# Mutating a nanobody against a four-helix bundle

The target is a four-helix bundle protein, possibly one domain of a larger chain, from unclassified Candidatus Omnitrophota: MPIYPDRRGFFKKTRFSVKKPIRSFRDLEVYQRTARLATEIYSKIMPVLEGKNCPVKDKLTEIALFIPSSIAVAHSRRFEGKEELKIMEEILEACNKAVVYLEQIRDIFAQELDRVLCEDLIKRYIYARRKIFNLYKAWLRFGQEHALNK

The starting binder is a 125-residue nanobody: QVQLQESGGGLVQPGGSLRLSCAASGFTSSILVMGWFRQAPGKEREFVAASLRSLGPTNYADSVKGRFTISTDNAKNTVYLQMNSLNSGDTAVYYCAAIVLRGDSDDDPELKFYWGQGTQVTVSS

Backbone model:
């Protein structure tokens, strides 16, 4: 996280540089995006839901944390076979659930929550899902070329 | 127009090492996978190694595991293949391959597969 620590008011577009070598899962764009989403849910959504009867609240928290941790697991494993594909499938499923839970919370607590915030979080999960889906499909396609060469 | 430029091939003695490089250029969208295939004389082209760039997993053919290492420099859109403990069975033309995202869709991303021209690796006894 090489950030603009001293630049108040002048945030930094350069934090998400794709030019840095990938040295750990922390350098992955999809990790950074989904970790930030989890933080925003904790800081901006969960306080509004405190004390309310909202069964999806805990499920959303669990899913929001699951996604970046599973990205880190997928990055850390170098597998023969299809274990990385299975992890990617689980991440895709979790992103879909996050969208569904956020849509439910947005609609149920429309008087308590900022609709624009909820829709922003939803769009960002859809974006993250699409990035991971593209990677998943590309990895499958590359594996199909491998199978064709057998 | 996407181009893949391989380099680093050549002649090497058994037990020796080579490092192949492949630089990608001419693309307007994301490269999702980069990797290597090889084709020995009279054989079908076979998978060697691949790297899923934005997530990090790698995969290797069984015949090269432990001897070959794929790595990437995403800033340069370059993939490397470090080949150690080479033997005569590794003699082949090595092709760089990449999958590039051309079009994006929620259900069916448009993916295009690109090949380099190949670089000869010869392991002579």
């Amino acid at each position: 996280m090489p950030i603009y620590p001293d630049r108040r008011g002048f945030f930094k577009k350069t934090r998400f540089s794709v030019k840095k070598p990938i040295r750990s899962f922390r350098d992955l764009e999809v990790y950074q995006r989904t970790a930030r989403l989890a933080t925003e849910i904790y800081s901006k959504i969960m306080p509004v839901l405190e004390g309310k009867n909202c069964p999806v609240k805990d499920k959303l928290t669990e899913i929001a944390l699951f996604i970046p941790s599973s990205i880190a697991v997928a990055h850390s494993r170098r597998f023969e076979g299809k274990e990385e594909l299975k992890i990617m499938e689980e991440i895709l499923e979790a992103c879909n659930k996050a969208v569904v839970y956020l849509e439910q919370i947005r609609d149920i607590f429309a008087q308590e929550l900022d609709r624009v915030l909820c829709e922003d979080l939803i769009k960002r999960y859809i974006y993250a899902r699409r990035k991971i889906f593209n990677l998943y499909k590309a990895w499958l396609r590359f594996g199909q070329e491998h199978a064709l060469n057998k | 127009q996407v181009q893949l430029q391989e380099s680093g091939g050549g002649l090497v003695q058994p037990g020796g090492s080579l490092r192949l490089s492949c630089a990608a250029s001419g693309f307007t969208s994301s490269i999702l996978v980069m990797g290597w295939f090889r084709q020995a004389p009279g054989k079908e082209r076979e998978f060697v190694a691949a790297s899923l760039r934005s997530l990090g997993p790698t995969n290797y053919a069984d015949s090269v595991k432990g001897r070959f290492t794929i790595s990437t420099d995403n800033a340069k859109n370059t993939v490397y293949l470090q080949m150690n403990s080479l033997n005569s069975g590794d003699t082949a033309v090595y092709y760089c391959a990449a999958i590039v995202l051309r079009g994006d869709s929620d259900d069916d991303p448009e993916l295009k597969f690109y090949w380099g021209q190949g670089t000869q690796v010869t392991v002579s006894s």

The site centers on a target helix carrying Leu135, Ala138, Trp139 and Phe142, flanked by charged residues such as Arg130 and Glu145. The nanobody covers it with all three binding loops (CDR1, CDR2 and CDR3) and part of its framework, while CDR2 also reaches the target's Arg78, Glu84 and Met88. Numbering runs sequentially along each chain, without an antibody scheme.

Every structure and outcome here is computed, and nothing has been measured. Each variant mutates the current lead, initially the starting binder, and is compared with it.

## Leucine 32 to phenylalanine, serine 54 to asparagine, phenylalanine 113 to tyrosine

Q: What happens when one residue in each loop grows?

A: The variant ranks far worse and is dropped. In the lead, Leu32 rests on the target's Asn134, Leu135 and Ala138, Ser54 on its Leu135, and Phe113 on its Phe142 and Glu145. No reliable binding arrangement emerges for the variant, and the three effects cannot be separated.

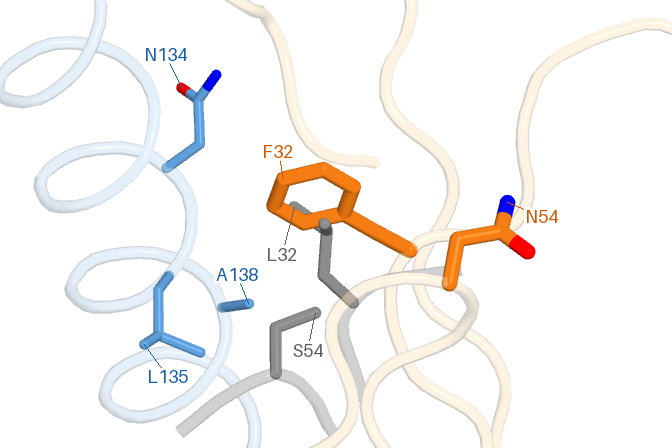
Leucine 32 to phenylalanine and serine 54 to asparagine near target Asn134, Leu135 and Ala138, with old side chains gray, new ones orange and target residues blue. Dashes in these pictures mark polar contacts in a single prediction; a bond that most other predictions lack is treated as absent in the text.

## Serine 54 to aspartate, proline 57 to serine, aspartate 104 to tyrosine

Q: How do two CDR2 mutations fare alongside one in CDR3?

A: Predicted binding is stronger, and all three enter the lead. Where Pro57 lay against the target's Glu84, Ser57 hydrogen bonds to it and touches the target's Arg78 and Trp139. Tyr104 gives up aspartate's salt bridge to target Arg130 but still lies against it and keeps the hydrogen bond to target Asn134.

Asp54 stays on target Leu135, near the like charge of target Glu29. The binder's Asp106 also loses its salt bridge, and its Leu55 leaves target Ala74. The added contacts may outweigh these costs, but no single mutation can take the credit.

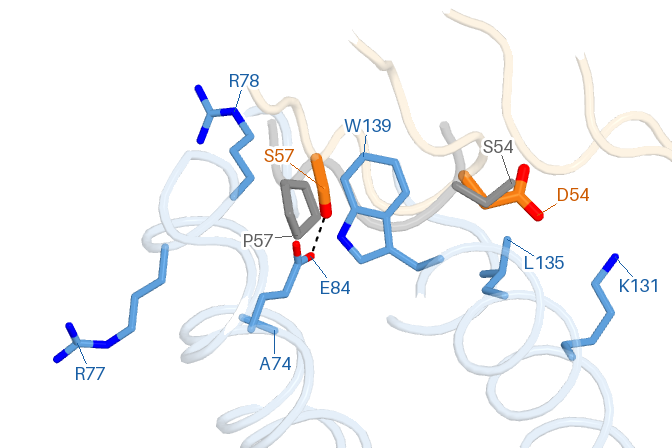
Proline 57 to serine and serine 54 to aspartate, with target Arg78, Glu84, Leu135 and Trp139.

## Glycine 35 to tyrosine

Q: What does an aromatic ring do at this CDR1 position?

A: It brings a large predicted loss, so glycine stays. Gly35 only grazes the target's Phe142, and the tyrosine variant cannot be placed with confidence. Several binder residues already surround that target ring, probably leaving no room for another.

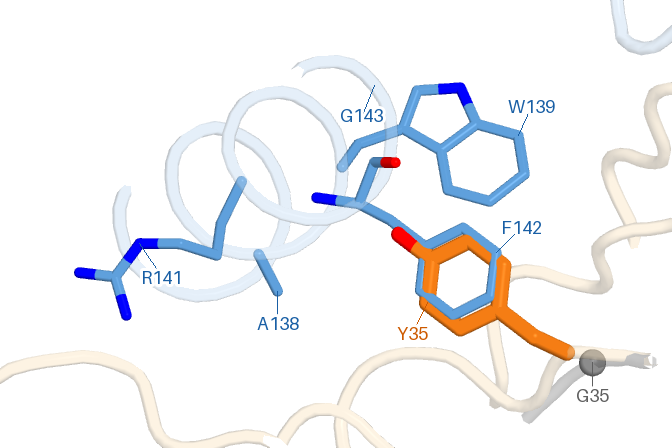
Glycine 35 to tyrosine, laid onto the lead's pose near target Trp139, Phe142 and Gly143.

## Serine 57 to arginine

Q: How does a long, positive side chain fare here in CDR2?

A: It is predicted to impair binding severely and is not kept. The binder shifts, and Arg57 forms a salt bridge with target Glu80 and a hydrogen bond to the backbone of target Ser76. These replace serine's contacts with the target's Arg78, Glu84 and Trp139, apparently a poor exchange.

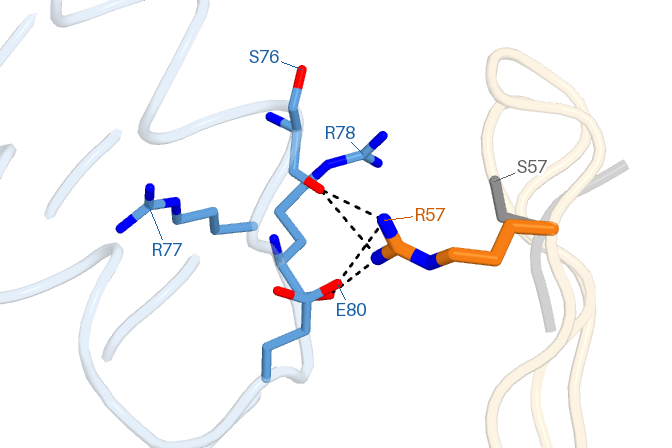
Serine 57 to arginine, with the old binder laid onto the new pose near target Ser76, Arg78 and Glu80.

## Alanine 50 to lysine

Q: What if this small CDR2 residue becomes long and charged?

A: Predicted binding is far weaker, and alanine remains. Its methyl group sits against the target's Trp139 and Phe142, whereas lysine yields no dependable model of the complex. Crowding and the cost of burying a charge are both plausible causes.

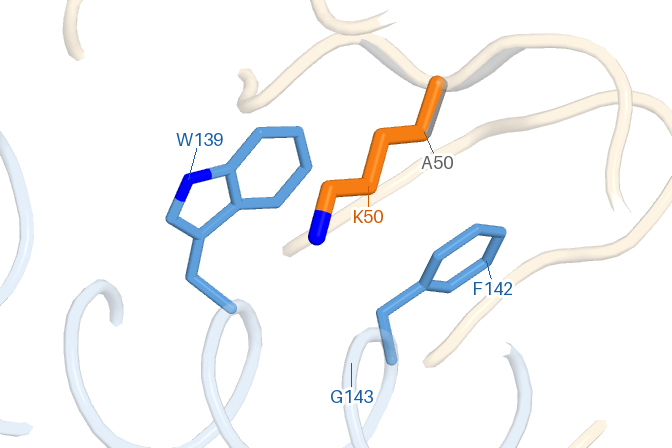
Alanine 50 to lysine, laid onto the lead's pose beside target Trp139 and Phe142.

## Leucine 52 to phenylalanine

Q: How does a larger hydrophobic residue fare at this CDR2 position?

A: The mutation is predicted to be very damaging and is discarded. Leu52 nestles against the target's Leu135 and Trp139, but with phenylalanine the binder's placement becomes uncertain. A broad, rigid ring may not fit this space.

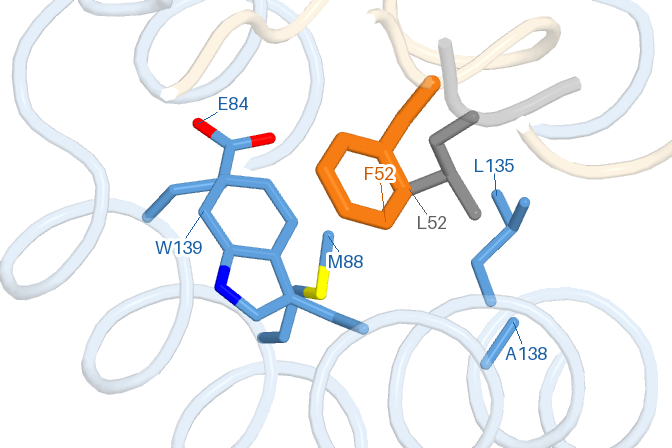
Leucine 52 to phenylalanine among target Met88, Leu135 and Trp139.

## Leucine 32 to phenylalanine

Q: What does this CDR1 mutation do by itself?

A: It ranks far worse, and the lead keeps leucine. Phe32 retains the contacts with target Asn134 and Ala138 but loses target Leu135. The binder's Ser57 settles against target Glu84, without making up the difference. Leucine's shape seems to suit this part of the helix better.

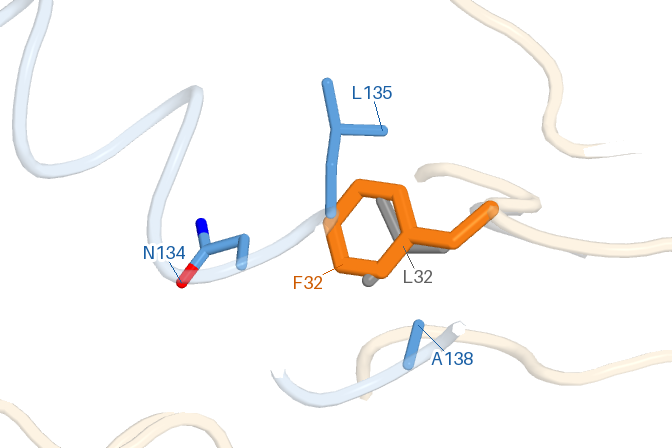
Leucine 32 to phenylalanine beside target Asn134, Leu135 and Ala138.

## Leucine 111 to valine

Q: What follows from shortening this CDR3 side chain?

A: A large predicted loss follows, so valine is set aside. Leu111 lies across the target's Lys137 and Ala138, while the variant has no trustworthy pose. Valine branches closer to the backbone and may be unable to cover the same surface.

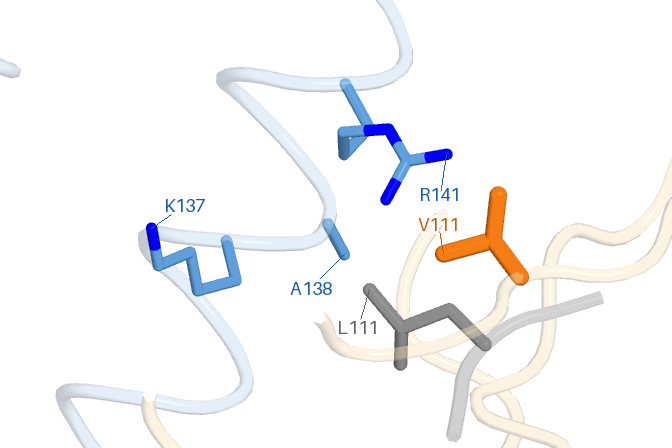
Leucine 111 to valine near target Lys137, Ala138 and Arg141.

## Aspartate 107 to tyrosine

Q: What happens when a ring replaces this CDR3 charge?

A: The mutation is predicted to be tolerated, with no clear change, and the lead stands. Asp107 merely brushes the target's Phe133, and Tyr107 finds no lasting contact, as might be expected at the interface's edge. The binder's Leu32 also slips off target Leu135, so losing that contact cannot fully explain the earlier Phe32 result.

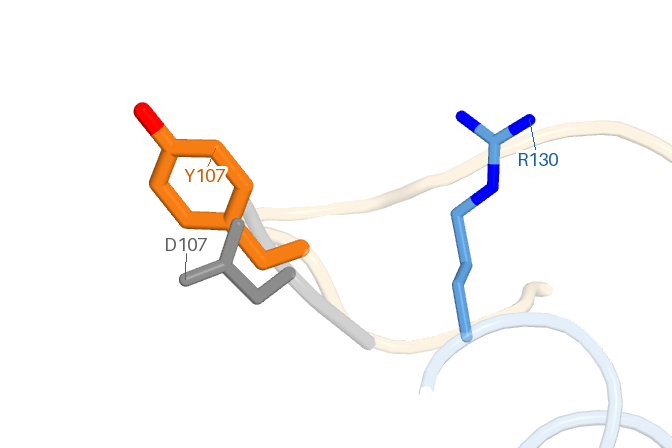
Aspartate 107 to tyrosine, shown with target Arg130.

## Leucine 111 to isoleucine

Q: How does an isomer of leucine behave in CDR3?

A: Predicted binding is much weaker, and leucine stays. Ile111 touches the target's Arg141 instead of its Lys137 and Ala138. Across the interface, the binder's Ser57 leaves target Arg78 and Trp139 to rest on Glu84, and its Thr58 loses a backbone hydrogen bond to Arg78.

The binder's Asp107 gains a salt bridge to target Arg130, but not enough to compensate. Isoleucine branches early, as valine does, which suggests that shape matters here.

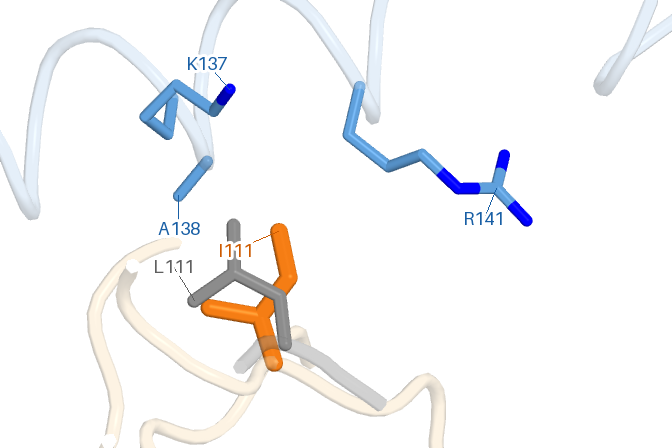
Leucine 111 to isoleucine beside target Lys137, Ala138 and Arg141.

## Leucine 52 to arginine

Q: What does a positive charge do at this CDR2 position?

A: The variant ranks far worse and goes no further. No convincing complex is modelled once Leu52 is gone from the target's Leu135 and Trp139. Arginine would probably bring a bulky, charged tip into largely nonpolar surroundings.

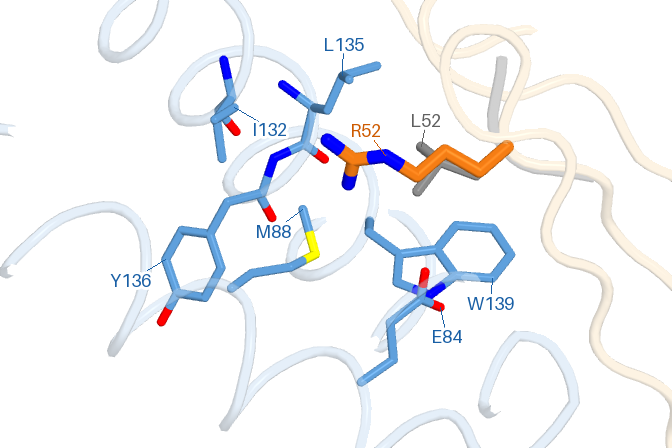
Leucine 52 to arginine, laid onto the lead's pose among target Met88, Leu135 and Trp139.

## Serine 57 to phenylalanine

Q: What if this small polar CDR2 residue becomes aromatic?

A: There is a large predicted gain, and the variant becomes the current lead. Phe57 gives up serine's hydrogen bond but still contacts the target's Arg78, Glu84 and Trp139, and adds its Ala74 and Met88. The ring appears to fill a hydrophobic recess that serine left partly empty and arginine did not occupy.

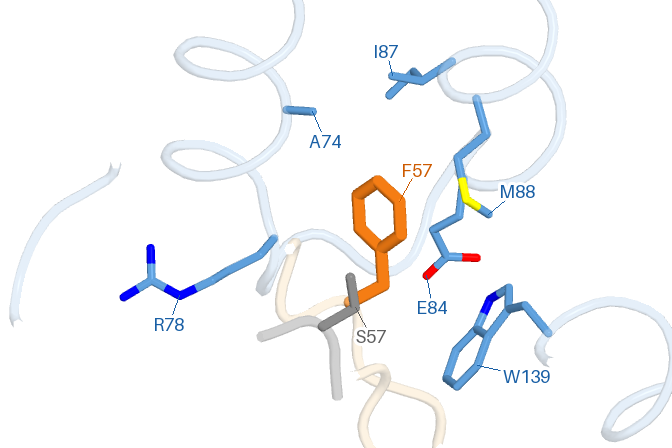
Serine 57 to phenylalanine among target Ala74, Arg78, Glu84, Ile87, Met88 and Trp139.

## Leucine 52 to methionine

Q: How does an unbranched hydrophobic chain fare at this CDR2 position?

A: Methionine is predicted to improve binding and joins the lead. Both residues touch the target's Met88, Leu135 and Trp139, so the contacts alone do not explain the gain. A slim, flexible, neutral chain may adapt to this space in a way phenylalanine and arginine cannot, though those were tried before Phe57 arrived.

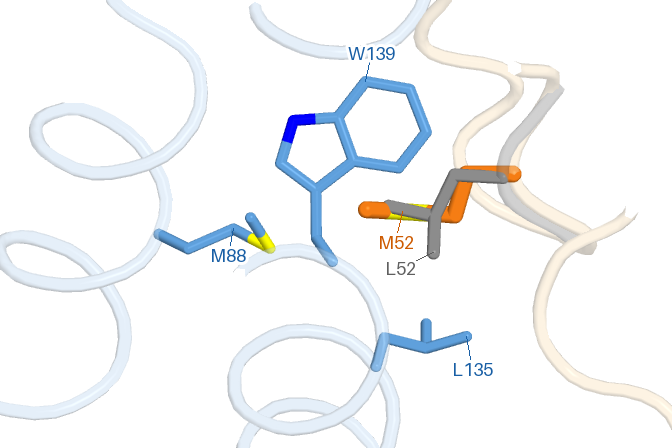
Leucine 52 to methionine against target Met88, Leu135 and Trp139.

## Leucine 32 to valine, aspartate 54 to serine, phenylalanine 113 to methionine

Q: What happens when one residue in each loop shrinks?

A: The variant ranks worse, and none of its mutations is kept. Val32 holds the target's Leu135 and Ala138 but no longer reaches its Asn134. Ser54 rests on target Leu135, which Asp54 only skimmed, and Met113 keeps phenylalanine's partners, target Phe142 and Glu145. Reduced packing could be responsible, but the blame cannot be assigned.

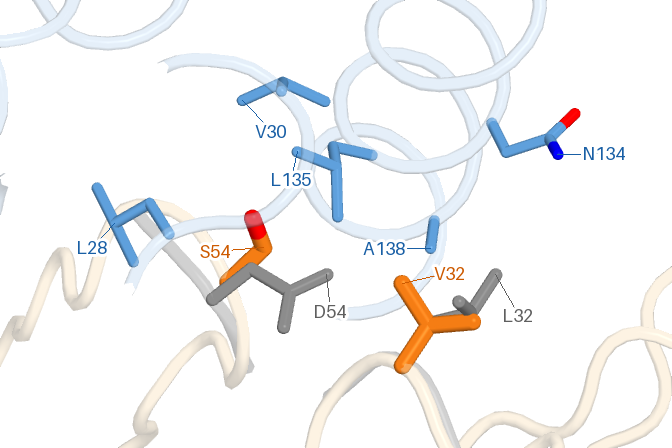
Leucine 32 to valine and aspartate 54 to serine near target Leu28, Asn134, Leu135 and Ala138.

## Leucine 111 to tryptophan

Q: How does the largest side chain fare at this CDR3 position?

A: It is predicted to impair binding, so leucine is retained. Trp111 lies on the target's Lys137 and Arg141 but loses leucine's contact with target Ala138 and the backbone hydrogen bond to Arg141. The binder's Pro109 also lifts off target Asn134 and Lys137, and its Phe57 off target Ile87. The bulky ring may be nudging the loop out of place.

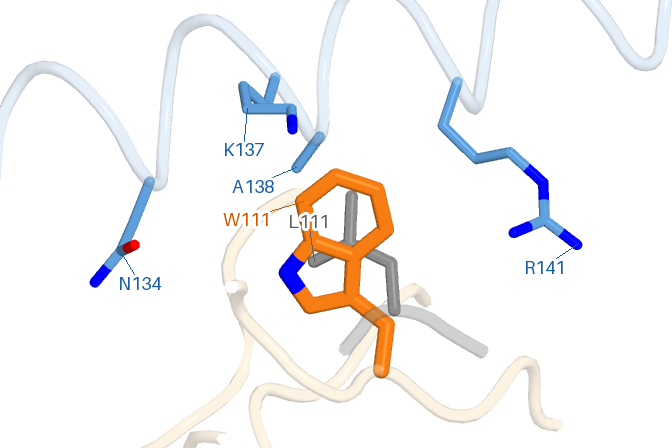
Leucine 111 to tryptophan near target Asn134, Lys137, Ala138 and Arg141.

## Aspartate 107 to asparagine

Q: What comes of removing this CDR3 charge while keeping the shape?

A: Predicted binding is essentially unchanged, and the lead keeps aspartate. In this lead, Asp107 forms a salt bridge with the target's Arg130, whereas Asn107 only skims its Phe133. The bridge seems to contribute little, perhaps because water competes for charges at the rim.

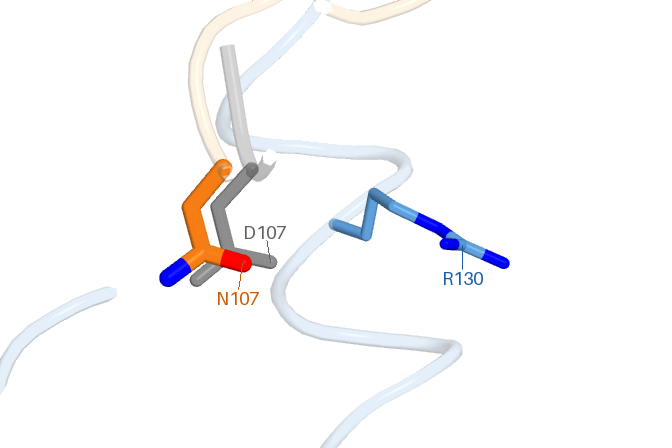
Aspartate 107 to asparagine, shown with target Arg130.

## What this target wants from a binder

The best design ranks far better than the start and has a confidently predicted interface. It carries leucine 52 to methionine, serine 54 to aspartate, proline 57 to phenylalanine and aspartate 104 to tyrosine.

Its sequence is: QVQLQESGGGLVQPGGSLRLSCAASGFTSSILVMGWFRQAPGKEREFVAASMRDLGFTNYADSVKGRFTISTDNAKNTVYLQMNSLNSGDTAVYYCAAIVLRGYSDDDPELKFYWGQGTQVTVSS

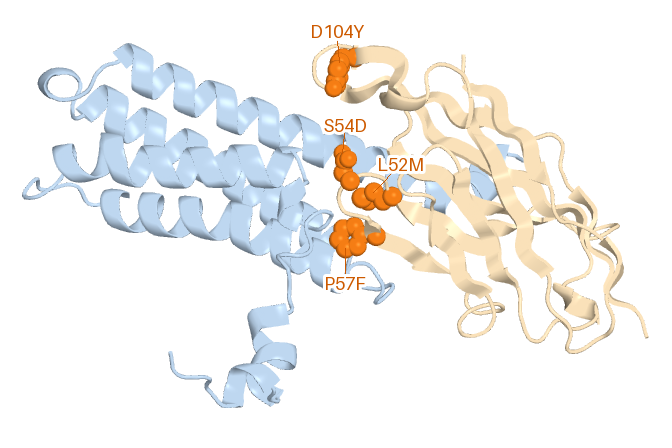
The final complex, with the target pale blue, the binder pale orange and side chains that differ from the start as orange spheres.

The predictions favor closely fitted hydrophobic side chains. In CDR2, that means phenylalanine at 57, reaching the target's Ala74, Ile87, Met88 and Trp139, and flexible methionine at 52 against its Met88, Leu135 and Trp139. Leucine is preferred at binder positions 32 and 111, both touching target Ala138. Around target Phe142, the binder's Val33, Phe37, Phe47, Ile99 and Phe113 supply further packing, though none was tested alone, and the small Gly35 and Ala50 are best left as they are.

The predictions disfavor long, positive side chains at binder positions 50, 52 and 57, aromatic rings at 32, 35, 52 and 111, and early branching at 111. Position 107 is permissive, while Asp54 and Tyr104 were never isolated. Across these variants, filling nonpolar space with the matching shape is predicted to count for more than adding salt bridges.